# Shaping a minibinder for adenylate kinase

A tryptophan stands on one of the helices of this target, offering both a broad ring to lean against and an NH group for hydrogen bonding. The target is adenylate kinase from Bdellovibrionota, and the starting binder is a 71-residue miniprotein with three helices. All structures and binding outcomes here are computer predictions, not measurements.

Target sequence: MKAIILGNSGSGKSWLGRKLSNIVRCNLIEMDKVFWEPGGFNKKRDSGILREEILKSTSSDSWVCEGVFGRIADLATPNANTIVLLDLSWDDCKKNLINRGPNYEDCQSESQAEQAFIELIDWAKDYSIRENHTSRKYHHDIYSVFEGEKILLKNREEVHDFVKKIENSI

Starting binder: MSEAEFQAYSQKLQDWKLEKYVANLAAGGGDLETFVLPSADQGIFMDRMDELSDEESKRFYAAFEERARKQ

Modelled complex:
């Protein structure tokens, strides 16, 4: 399996990525982690270095790459054999985000964490309206032209059924 | 960085609702190597940084640091 998982915040792409990579026993490439320079601070990685890292990581025999960044997905697609699009409704994504709640551990105050969470919700709500590289439109465009195996999952039941199918194929 | 560039990138900080993180950076001494966004904000910040070229990103971070040092 050489799989790309795309979807909105709150769609379960991180959960699915971990599940599949554990079942297949392969590396998990997390787009939001590779976007940054190493060392845990929030400096954008050089685009040439990002390209080299993705090409190297996707050259192995099996891998799972998950995220919202369509430009990183574009780098991974030449080596991919499978694309999974998590096309959950906004209501389902919002419900999942609210159930997760603010992350207080990374913030200077509870007020800051709550404000950041409100902004995350607003950004995730915009997924179907915006037309940039993190948009629903961009994800569907990648999916529609992909020539490998294409899997469109629209709800939590379909996601769990897909995981069971992969578990039974090992 | 020119004053015109600094004002342009300062306006981007405001337009992108990132002004609040200037105070966070200032608390770390204005050094981006100590800067940590809350995990909930990383998607929004990544989305904004994804719109910039490598060169634009460097200039944006320089303006961001200069704003923090002026606090």
């Amino acid at each position: 399996m050489k799989a790309i998982i795309l979807g909105n915040s709150g769609s379960g792409k991180s959960w699915l990525g971990r599940k599949l990579s554990n079942i297949v026993r392969c590396n998990l490439i997390e787009m939001d982690k590779v976007f940054w320079e190493p060392g845990g601070f929030n400096k954008k990685r050089d685009s040439g270095i990002l390209r080299e890292e993705i090409l190297k990581s996707t050259s192995s025999d099996s891998w799972v790459c998950e995220g919202v960044f369509g430009r990183i997905a574009d780098l991974a697609t030449p080596n991919a054999n499978t694309i999974v699009l998590l096309d959950l409704s906004w209501d389902d994504c919002k419900k999942n985000l609210i159930n997760r709640g603010p992350n207080y551990e990374d913030c200077q105050s509870e007020s800051q964490a709550e404000q950041a969470f409100i902004e995350l919700i607003d950004w995730a709500k915009d997924y179907s309206i915006r037309e940039n590289h993190t948009s629903r439109k961009y994800h569907h465009d990648i999916y529609s032209v992909f020539e490998g195996e294409k899997i469109l999952l629209k709800n939590r039941e379909e996601v769990h059924d897909f995981v069971k199918k992969i578990e039974n194929s090992i | 960085m020119s004053e015109a560039e600094f004002q342009a990138y300062s306006q981007k900080l405001q337009d992108w609702k990132l002004e609040k993180y200037v105070a966070n950076l200032a608390a770390g001494g204005g050094d981006l190597e100590t800067f940590v966004l809350p995990s909930a904000d990383q998607g929004i910040f990544m989305d904004r940084m994804d719109e910039l070229s490598d060169e634009e990103s460097k200039r944006f971070y320089a303006a961001f640091e200069e704003r923090a040092r002026k606090q």

Each variant changes the binder in the best design so far and is compared with that design.

## 1. L37Y

Q: Binder Leu37, in a loop, rests against target Asn42 and makes a backbone hydrogen bond with it. True or false: L37Y would raise predicted affinity.

A: True, predicted affinity goes up, and this becomes the best design so far. Tyr37 only grazes target Phe41 and Asn42. Elsewhere, binder Ala27, Ser39 and Asp50 gain contacts with target Gln108, Asp106 and His133, respectively. The benefit may be indirect, since the tyrosine's own contacts do not explain it.

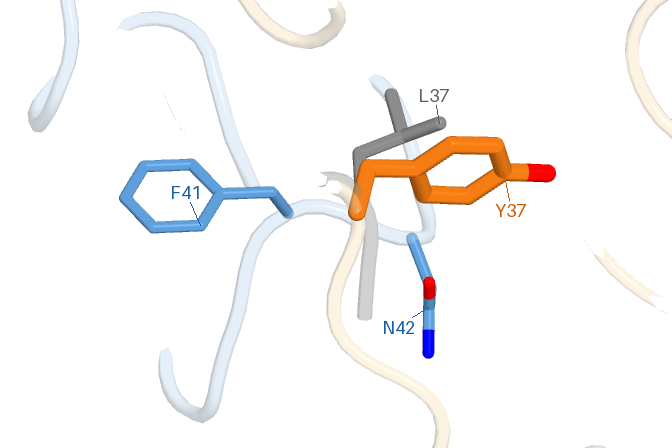
L37Y beside target Phe41 and Asn42, with the old side chain gray, the new one orange and target residues blue. Each close-up shows one of several predicted models, with close polar atoms joined by dashes; only those that persist from model to model count as bonds in the text.

## 2. E51L, D54R, S57Q

Q: Binder Glu51 brushes target Asn132 and His133, and binder Ser57 brushes target Lys44. Binder Asp54, in helix 3, hydrogen bonds to target Ser47 but lies near the like-charged target Asp46. What are E51L, D54R and S57Q likely to do to binding?

A: Likely diminish it greatly. The model finds no convincing placement for the binder, and the variant is dropped. Losing the bonds to Ser47 may contribute, but the three changes cannot be separated.

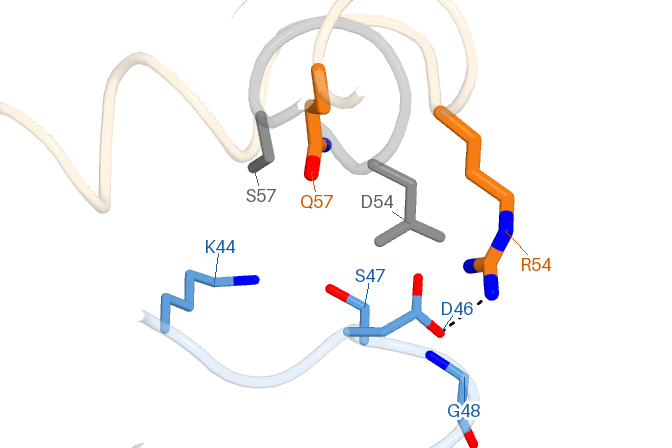
D54R and S57Q with target Lys44, Asp46, Ser47 and Gly48.

## 3. T34S

Q: Binder Thr34 is a loop residue with no lasting target contact. In which direction does T34S push predicted binding?

A: Nowhere; it stays about level, so Thr34 remains. Serine makes no steady contact either, and the missing methyl group apparently matters little.

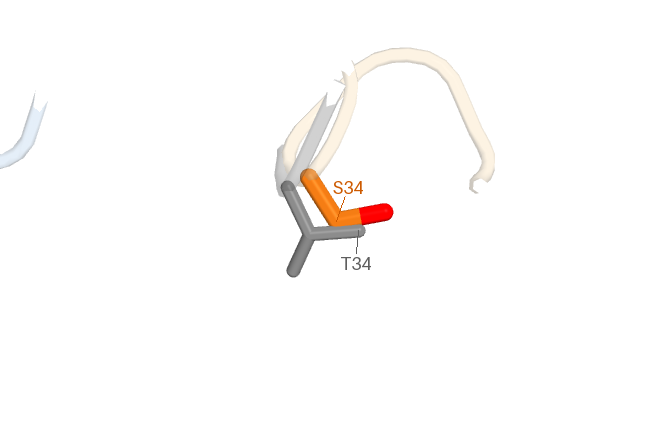
T34S, with no target residue near enough to draw.

## 4. D41L

Q: Binder Asp41, in helix 2, lies against target Ala116 and near the negative charge of target Glu119. True or false: D41L would boost predicted affinity.

A: False; predicted affinity falls sharply, and the change is not kept. No reliable complex emerges. Removing a charge repulsion looks helpful on paper, so the local contacts do not account for the result in this sequence.

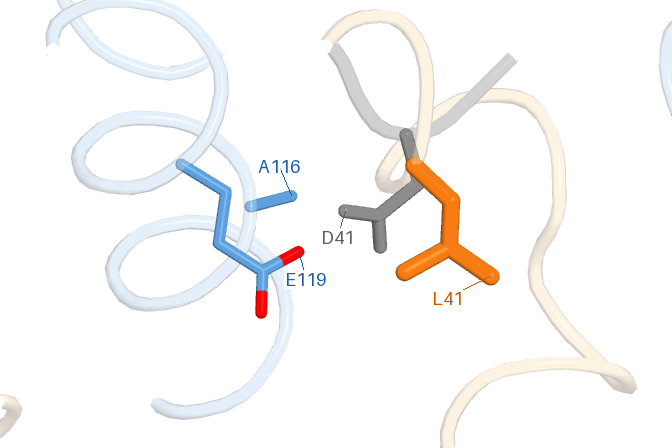
D41L beside target Ala116 and Glu119.

## 5. E33R, Y37H, M49F

Q: Binder Glu33 has no steady partner, and binder Tyr37 skims target Phe41 and Asn42. Binder Met49, in helix 2, nestles against target Phe35 and Lys44, with a backbone hydrogen bond to the latter. What are E33R, Y37H and M49F likely to do to binding?

A: Likely weaken it severely, so all three are discarded. The binder's position becomes uncertain. A rigid ring may fit poorly where flexible methionine sat, though either loop change could be responsible.

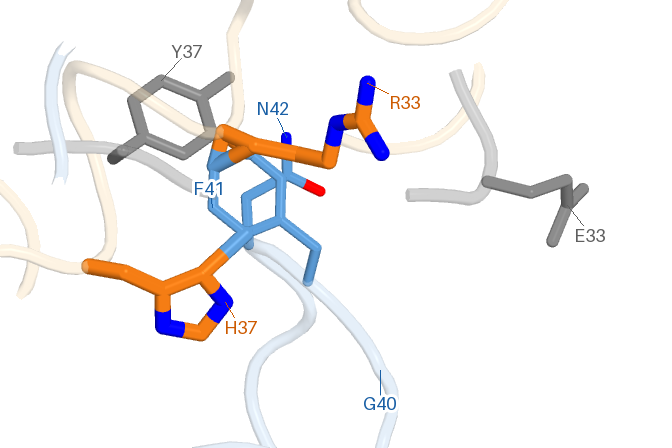
Y37H and E33R with target Gly40, Phe41 and Asn42.

## 6. E56L

Q: Binder Glu56, in helix 3, makes no persistent contact with the target. Which way does E56L push predicted binding?

A: Steeply downward, and Glu56 stays. The model cannot place the binder with confidence, and no lost contact of Glu56 explains why. Perhaps the binder's own structure depends on it, or this design's predicted fit is easily upset.

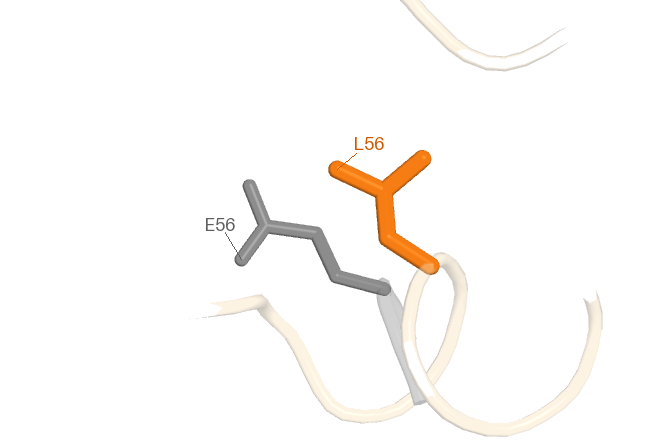
E56L, with no target residue within drawing range.

## 7. D54K

Q: Binder Asp54 hydrogen bonds to the side chain and backbone of target Ser47, beside the acidic target Asp46. True or false: D54K would strengthen predicted binding.

A: False; predicted binding is far weaker, with no dependable arrangement of the complex, and Asp54 stays. Lysine could attract Asp46, but its side chain cannot accept hydrogen bonds. Together with variant 2, this suggests that bonding to Ser47 outweighs the nearby repulsion.

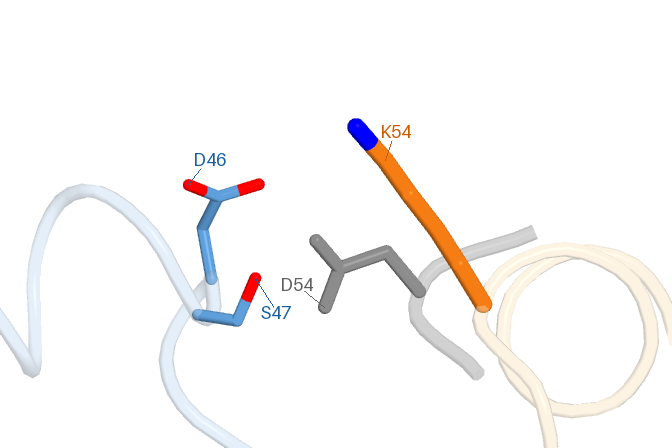
D54K overlaid on the earlier design's pose, with target Asp46 and Ser47.

## 8. E66A

Q: Binder Glu66, in helix 3, has no regular partner on the target. What is E66A likely to do to binding?

A: Likely nothing, and it is not adopted. Ala66 also stays clear of the target. Alanine suits helices, so it probably preserves the local structure.

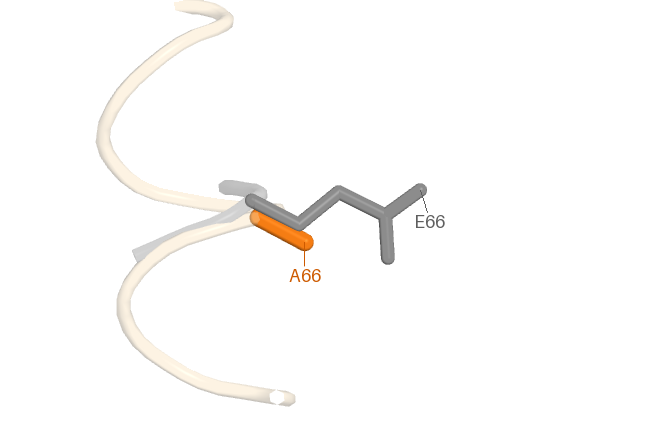
E66A, with no target residue close enough to show.

## 9. N24S, Y37L, D41H

Q: Binder Asn24, in helix 1, lightly touches target Gln108 and Gln112. Binder Tyr37 grazes target Phe41 and Asn42, while binder Asp41 sits by target Ala116 and Glu119. In which direction do N24S, Y37L and D41H push predicted binding?

A: Far downward, and the variant is set aside. The binder shifts position. Ser24 has no steady contact, Leu37 meets target Asn42 and Gln112, and His41 reaches target Asn103 and the Glu105 backbone. Binder Asp47 gains a salt bridge to target Arg130, but binder Lys20 loses its bridge to target Glu119, and binder Ala27 and Pro38 lose their packing. The new contacts apparently fail to repay those losses, though no single change can be blamed.

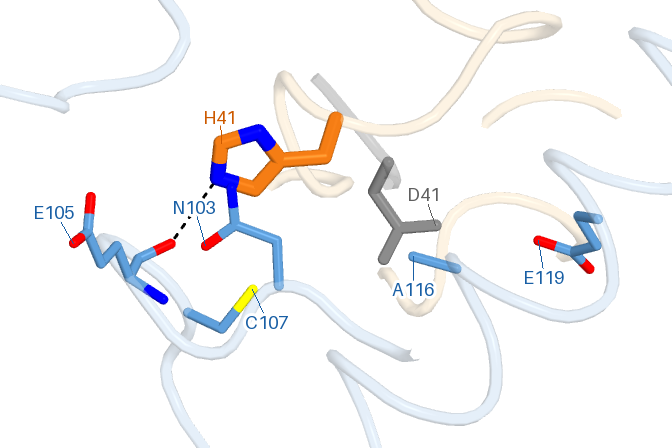
D41H with target Asn103, Glu105, Cys107, Ala116 and Glu119.

## 10. F35M, D41E, M49L

Q: Binder Phe35, in the loop, makes a backbone hydrogen bond with target Asn42. Binder Asp41 adjoins target Ala116 and Glu119, and binder Met49 lies on target Phe35 and Lys44. True or false: F35M, D41E and M49L would raise predicted affinity.

A: False; predicted affinity drops steeply, no credible complex forms, and none is kept. Glutamate retains the negative charge near Glu119, and branched leucine may fit less well than methionine, but neither explanation is tested alone.

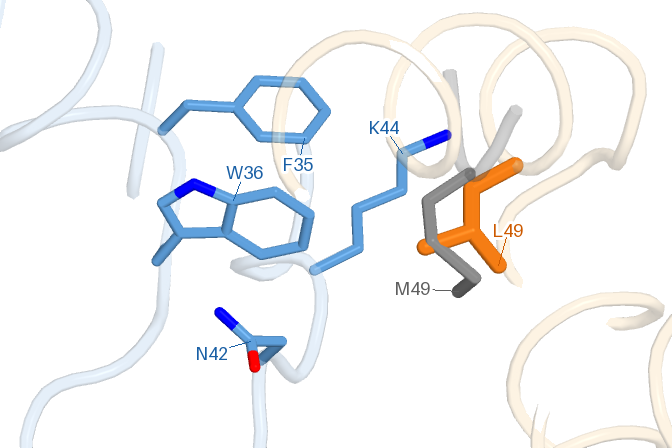
M49L with target Phe35, Trp36, Asn42 and Lys44.

## 11. W16K

Q: Binder Trp16, in helix 1, just reaches target Glu119. What is W16K likely to do to binding?

A: Likely diminish it greatly, so Trp16 stays. Although lysine might pair with Glu119, the model settles on no trustworthy placement. So light a contact hardly explains the loss; the large ring may help support the binder's own fold.

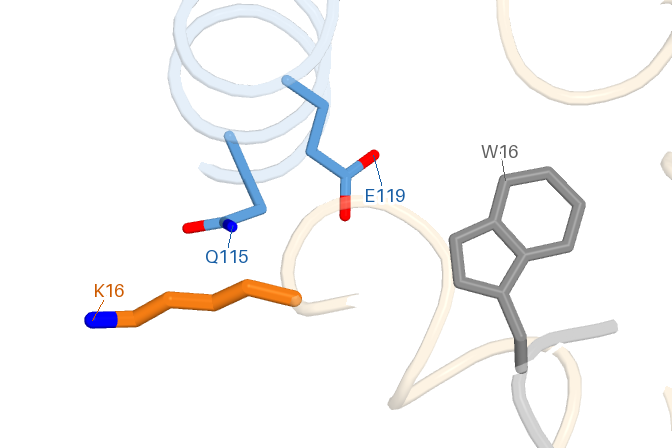
W16K overlaid on the earlier design's pose, with target Gln115 and Glu119.

## 12. K17L, T34S, Y37L

Q: Binder Lys17, in helix 1, brushes target Asn42. Binder Thr34 has no steady contact, and binder Tyr37 skims target Phe41 and Asn42. Which way do K17L, T34S and Y37L push predicted binding?

A: Strongly upward, and all three carry forward into the new best design so far. Leu17 settles against target Phe41, Leu37 regains its backbone hydrogen bond to target Asn42, and Ser34 still has no partner. Binder Ser57 also hydrogen bonds to target Lys44. Leucine against an aromatic ring is a plausible source of the gain, since T34S alone was neutral and Y37L reverses an earlier improvement. However, K17L is never tested alone, so the credit belongs to the combination.

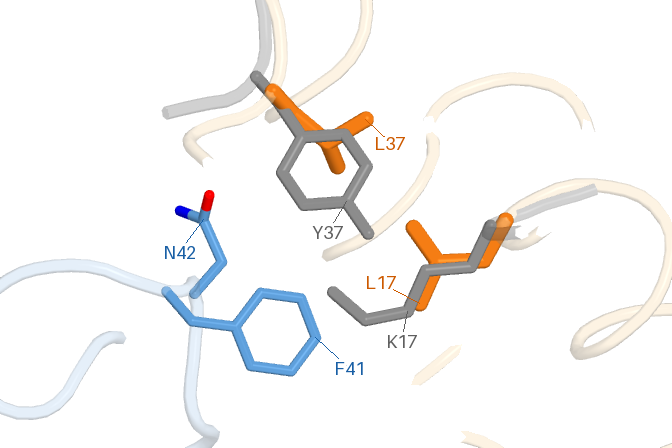
Y37L and K17L beside target Phe41 and Asn42.

## 13. G43P

Q: Binder Gly43, in helix 2, makes slight contact with target Trp123, the tryptophan of the site. True or false: G43P would boost predicted affinity.

A: False; predicted affinity stays about level, and Gly43 remains. Proline leans on the Trp123 ring, while binder Tyr61 loses its packing against target Asn42. The gain and loss may cancel.

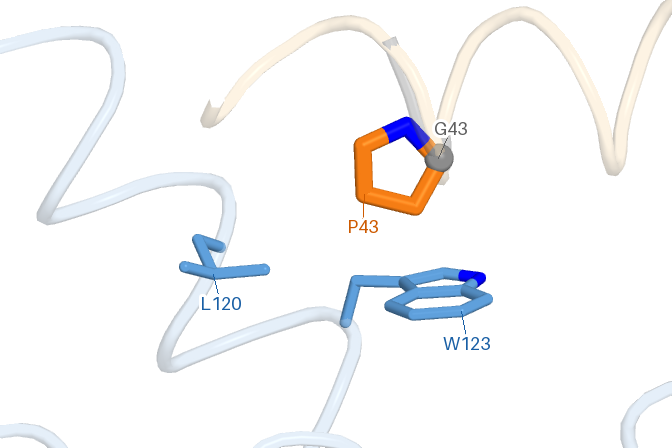
G43P with target Leu120 and Trp123.

## 14. D41L

Q: Binder Asp41 still rests on target Ala116, near the like-charged target Glu119. With Leu17, Ser34 and Leu37 now in the binder, what is D41L likely to do to binding?

A: Likely enhance it, and this becomes the best design so far. Leu41 lies against both Ala116 and Glu119 without the repulsion. Binder Asp54 gains packing against target Asp46, while binder Pro38 and Tyr61 lose theirs against target Ala116 and Asn42, respectively. The same change fares very badly in variant 4, so its value depends on the surrounding sequence. Perhaps the extra nonpolar contact pays only once the binder is securely seated.

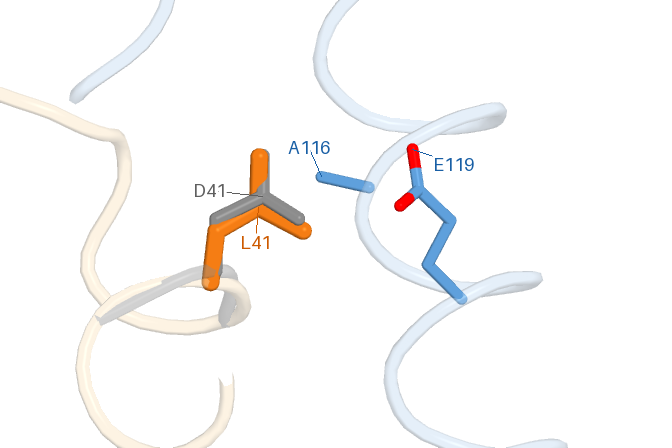
D41L next to target Ala116 and Glu119.

## 15. E33H, S53L, E65Q

Q: Binder loop residues Glu33 and Ser53 graze target Phe41 and Lys44, respectively. Binder Glu65, in helix 3, lies against target Phe41 and forms a salt bridge with target Lys43. In which direction do E33H, S53L and E65Q push predicted binding?

A: Sharply downward, and the variant is dropped. The model gives no firm position for the binder. Neutral glutamine cannot keep the salt bridge, which makes it a suspect, but the loop changes may also contribute.

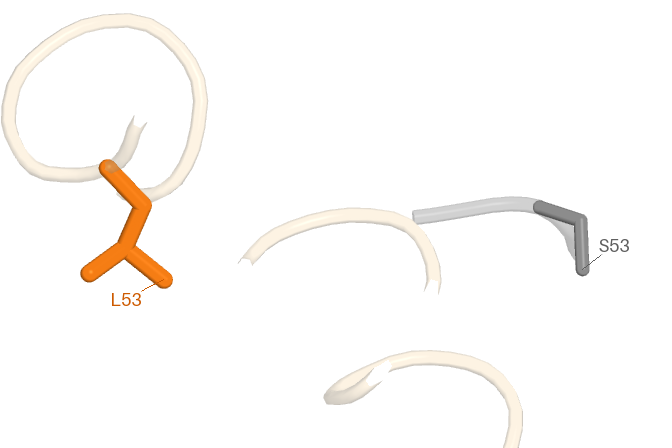
S53L overlaid on the earlier design's pose, with no target residue near enough to draw.

## 16. L41D, L52M, D54P

Q: Binder Leu41 covers target Ala116 and Glu119. Binder Leu52, in a loop, makes a backbone hydrogen bond with target Lys44, and binder Asp54 bonds to target Ser47. True or false: L41D, L52M and D54P would raise predicted affinity.

A: False; predicted affinity goes down, and none is kept. Asp41 restores the repulsion with Glu119, Met52 only brushes Lys44, and Pro54 has no steady contact. Binder Met49 also leaves target Phe35. New packing by binder Leu17, Ala23 and Val36 apparently cannot compensate. The decline fits variants 7 and 14, though each change's share is unknown.

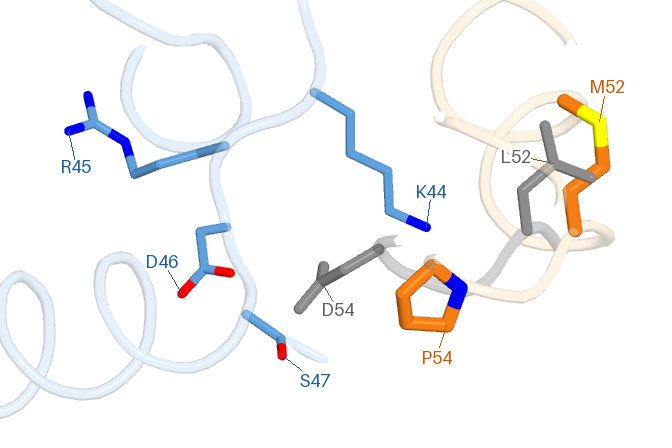
D54P and L52M with target Lys44, Arg45, Asp46 and Ser47.

## 17. E33R, S39V, M46Q

Q: Binder Glu33 skims target Phe41. In helix 2, binder Ser39 hydrogen bonds to target Asn103 and Asp106, and binder Met46 nestles among target Asp32, Phe35, Trp36 and Phe69. What are E33R, S39V and M46Q likely to do to binding?

A: Likely very little, so the best design so far stands. Arg33 grazes target Gly40 and Phe41, and Val39 keeps only the backbone bond to Asp106. Gln46 preserves the aromatic contacts and hydrogen bonds to the backbone of target Met31. Binder Asp50 gains a backbone bond to target Arg71, while binder Leu32 leaves target Phe41. Glutamine's methionine-like reach may help, and gains may be masking losses.

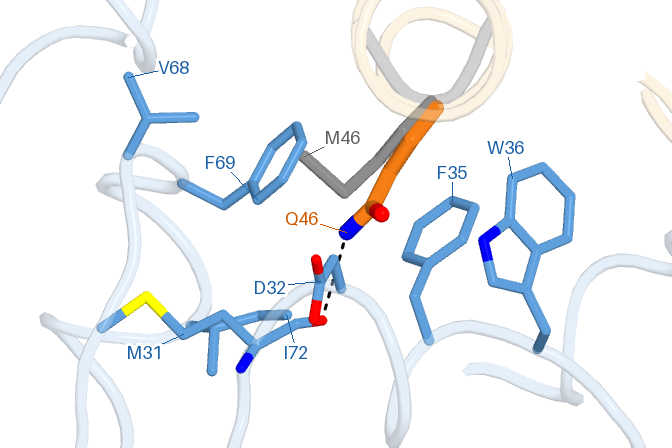
M46Q among target Met31, Asp32, Phe35, Trp36, Val68, Phe69 and Ile72.

## 18. D50L

Q: Binder Asp50, in helix 2, lies on target Phe69, forms a salt bridge with target Arg71 and hydrogen bonds to target His133. Which way does D50L push predicted binding?

A: Neither way, and Asp50 stays. Leu50 rests against target Phe35, Phe69 and His133, with a backbone bond to Arg71. Binder Glu51 takes over the salt bridge, and binder Asp47 bonds to His133. Neighbors seem to cover the polar roles that leucine gives up.

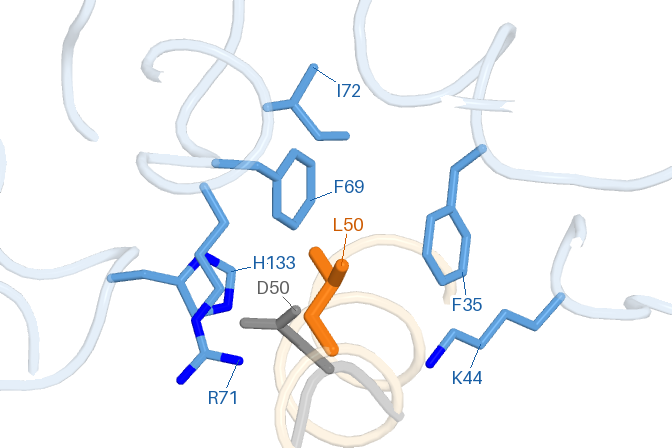
D50L with target Phe35, Lys44, Phe69, Arg71, Ile72 and His133.

## What this target wants

The best design overall is variant 14, which differs from the start by K17L, T34S and D41L. Its modelled interface is confident, and its predicted binding is far better than the starting binder's.

Final binder: MSEAEFQAYSQKLQDWLLEKYVANLAAGGGDLESFVLPSALQGIFMDRMDELSDEESKRFYAAFEERARKQ

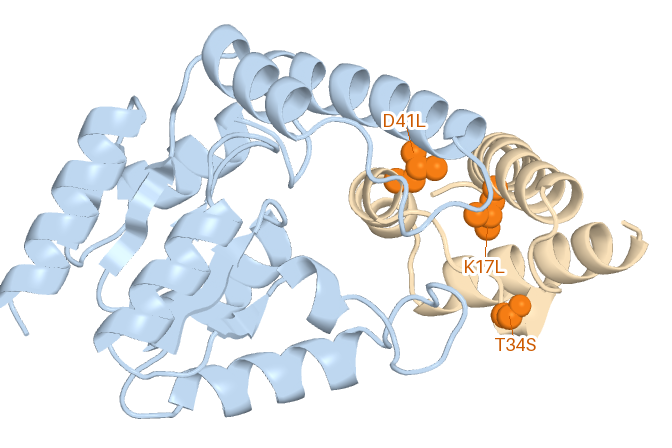
The whole final complex, with the target pale blue, the binder pale orange and side chains that differ from the start as orange spheres.

The predictions favor a largely nonpolar face on binder helix 2. Ala40, Leu41 and Ile44 cover the target helix bearing Ala116, Glu119, Leu120 and Trp123. Binder Phe45, Met46 and Met49 meet the aromatic patch of target Phe35, Trp36 and Phe69. Leucine is favored at binder position 41, but only in the sequence that also has Leu17, Ser34 and Leu37.

Polar partners surround this face. Binder Asp47 hydrogen bonds to target Trp123, Asn132 and Thr134, binder Asp54 to target Ser47, and binder Ser39 to target Asn103 and Asp106. Binder Trp16 and Lys20 engage target Glu119, binder Glu65 pairs with target Lys43, and binder Leu52 and Tyr61 bond along the target loop at Asn42 and Lys44. Many of these roles are seen only in the modelled structure, without a separate test. Binder position 50 accepts aspartate or leucine, and position 46 tolerates glutamine in the one combination tried.

The predictions argue against a positive side chain at binder position 54, lysine at 16 and leucine at 56, and they counsel caution in replacing Met49 or Glu65. Simply matching a nearby target charge is no guarantee of better predicted binding, and a change's effect in one sequence may reverse in another.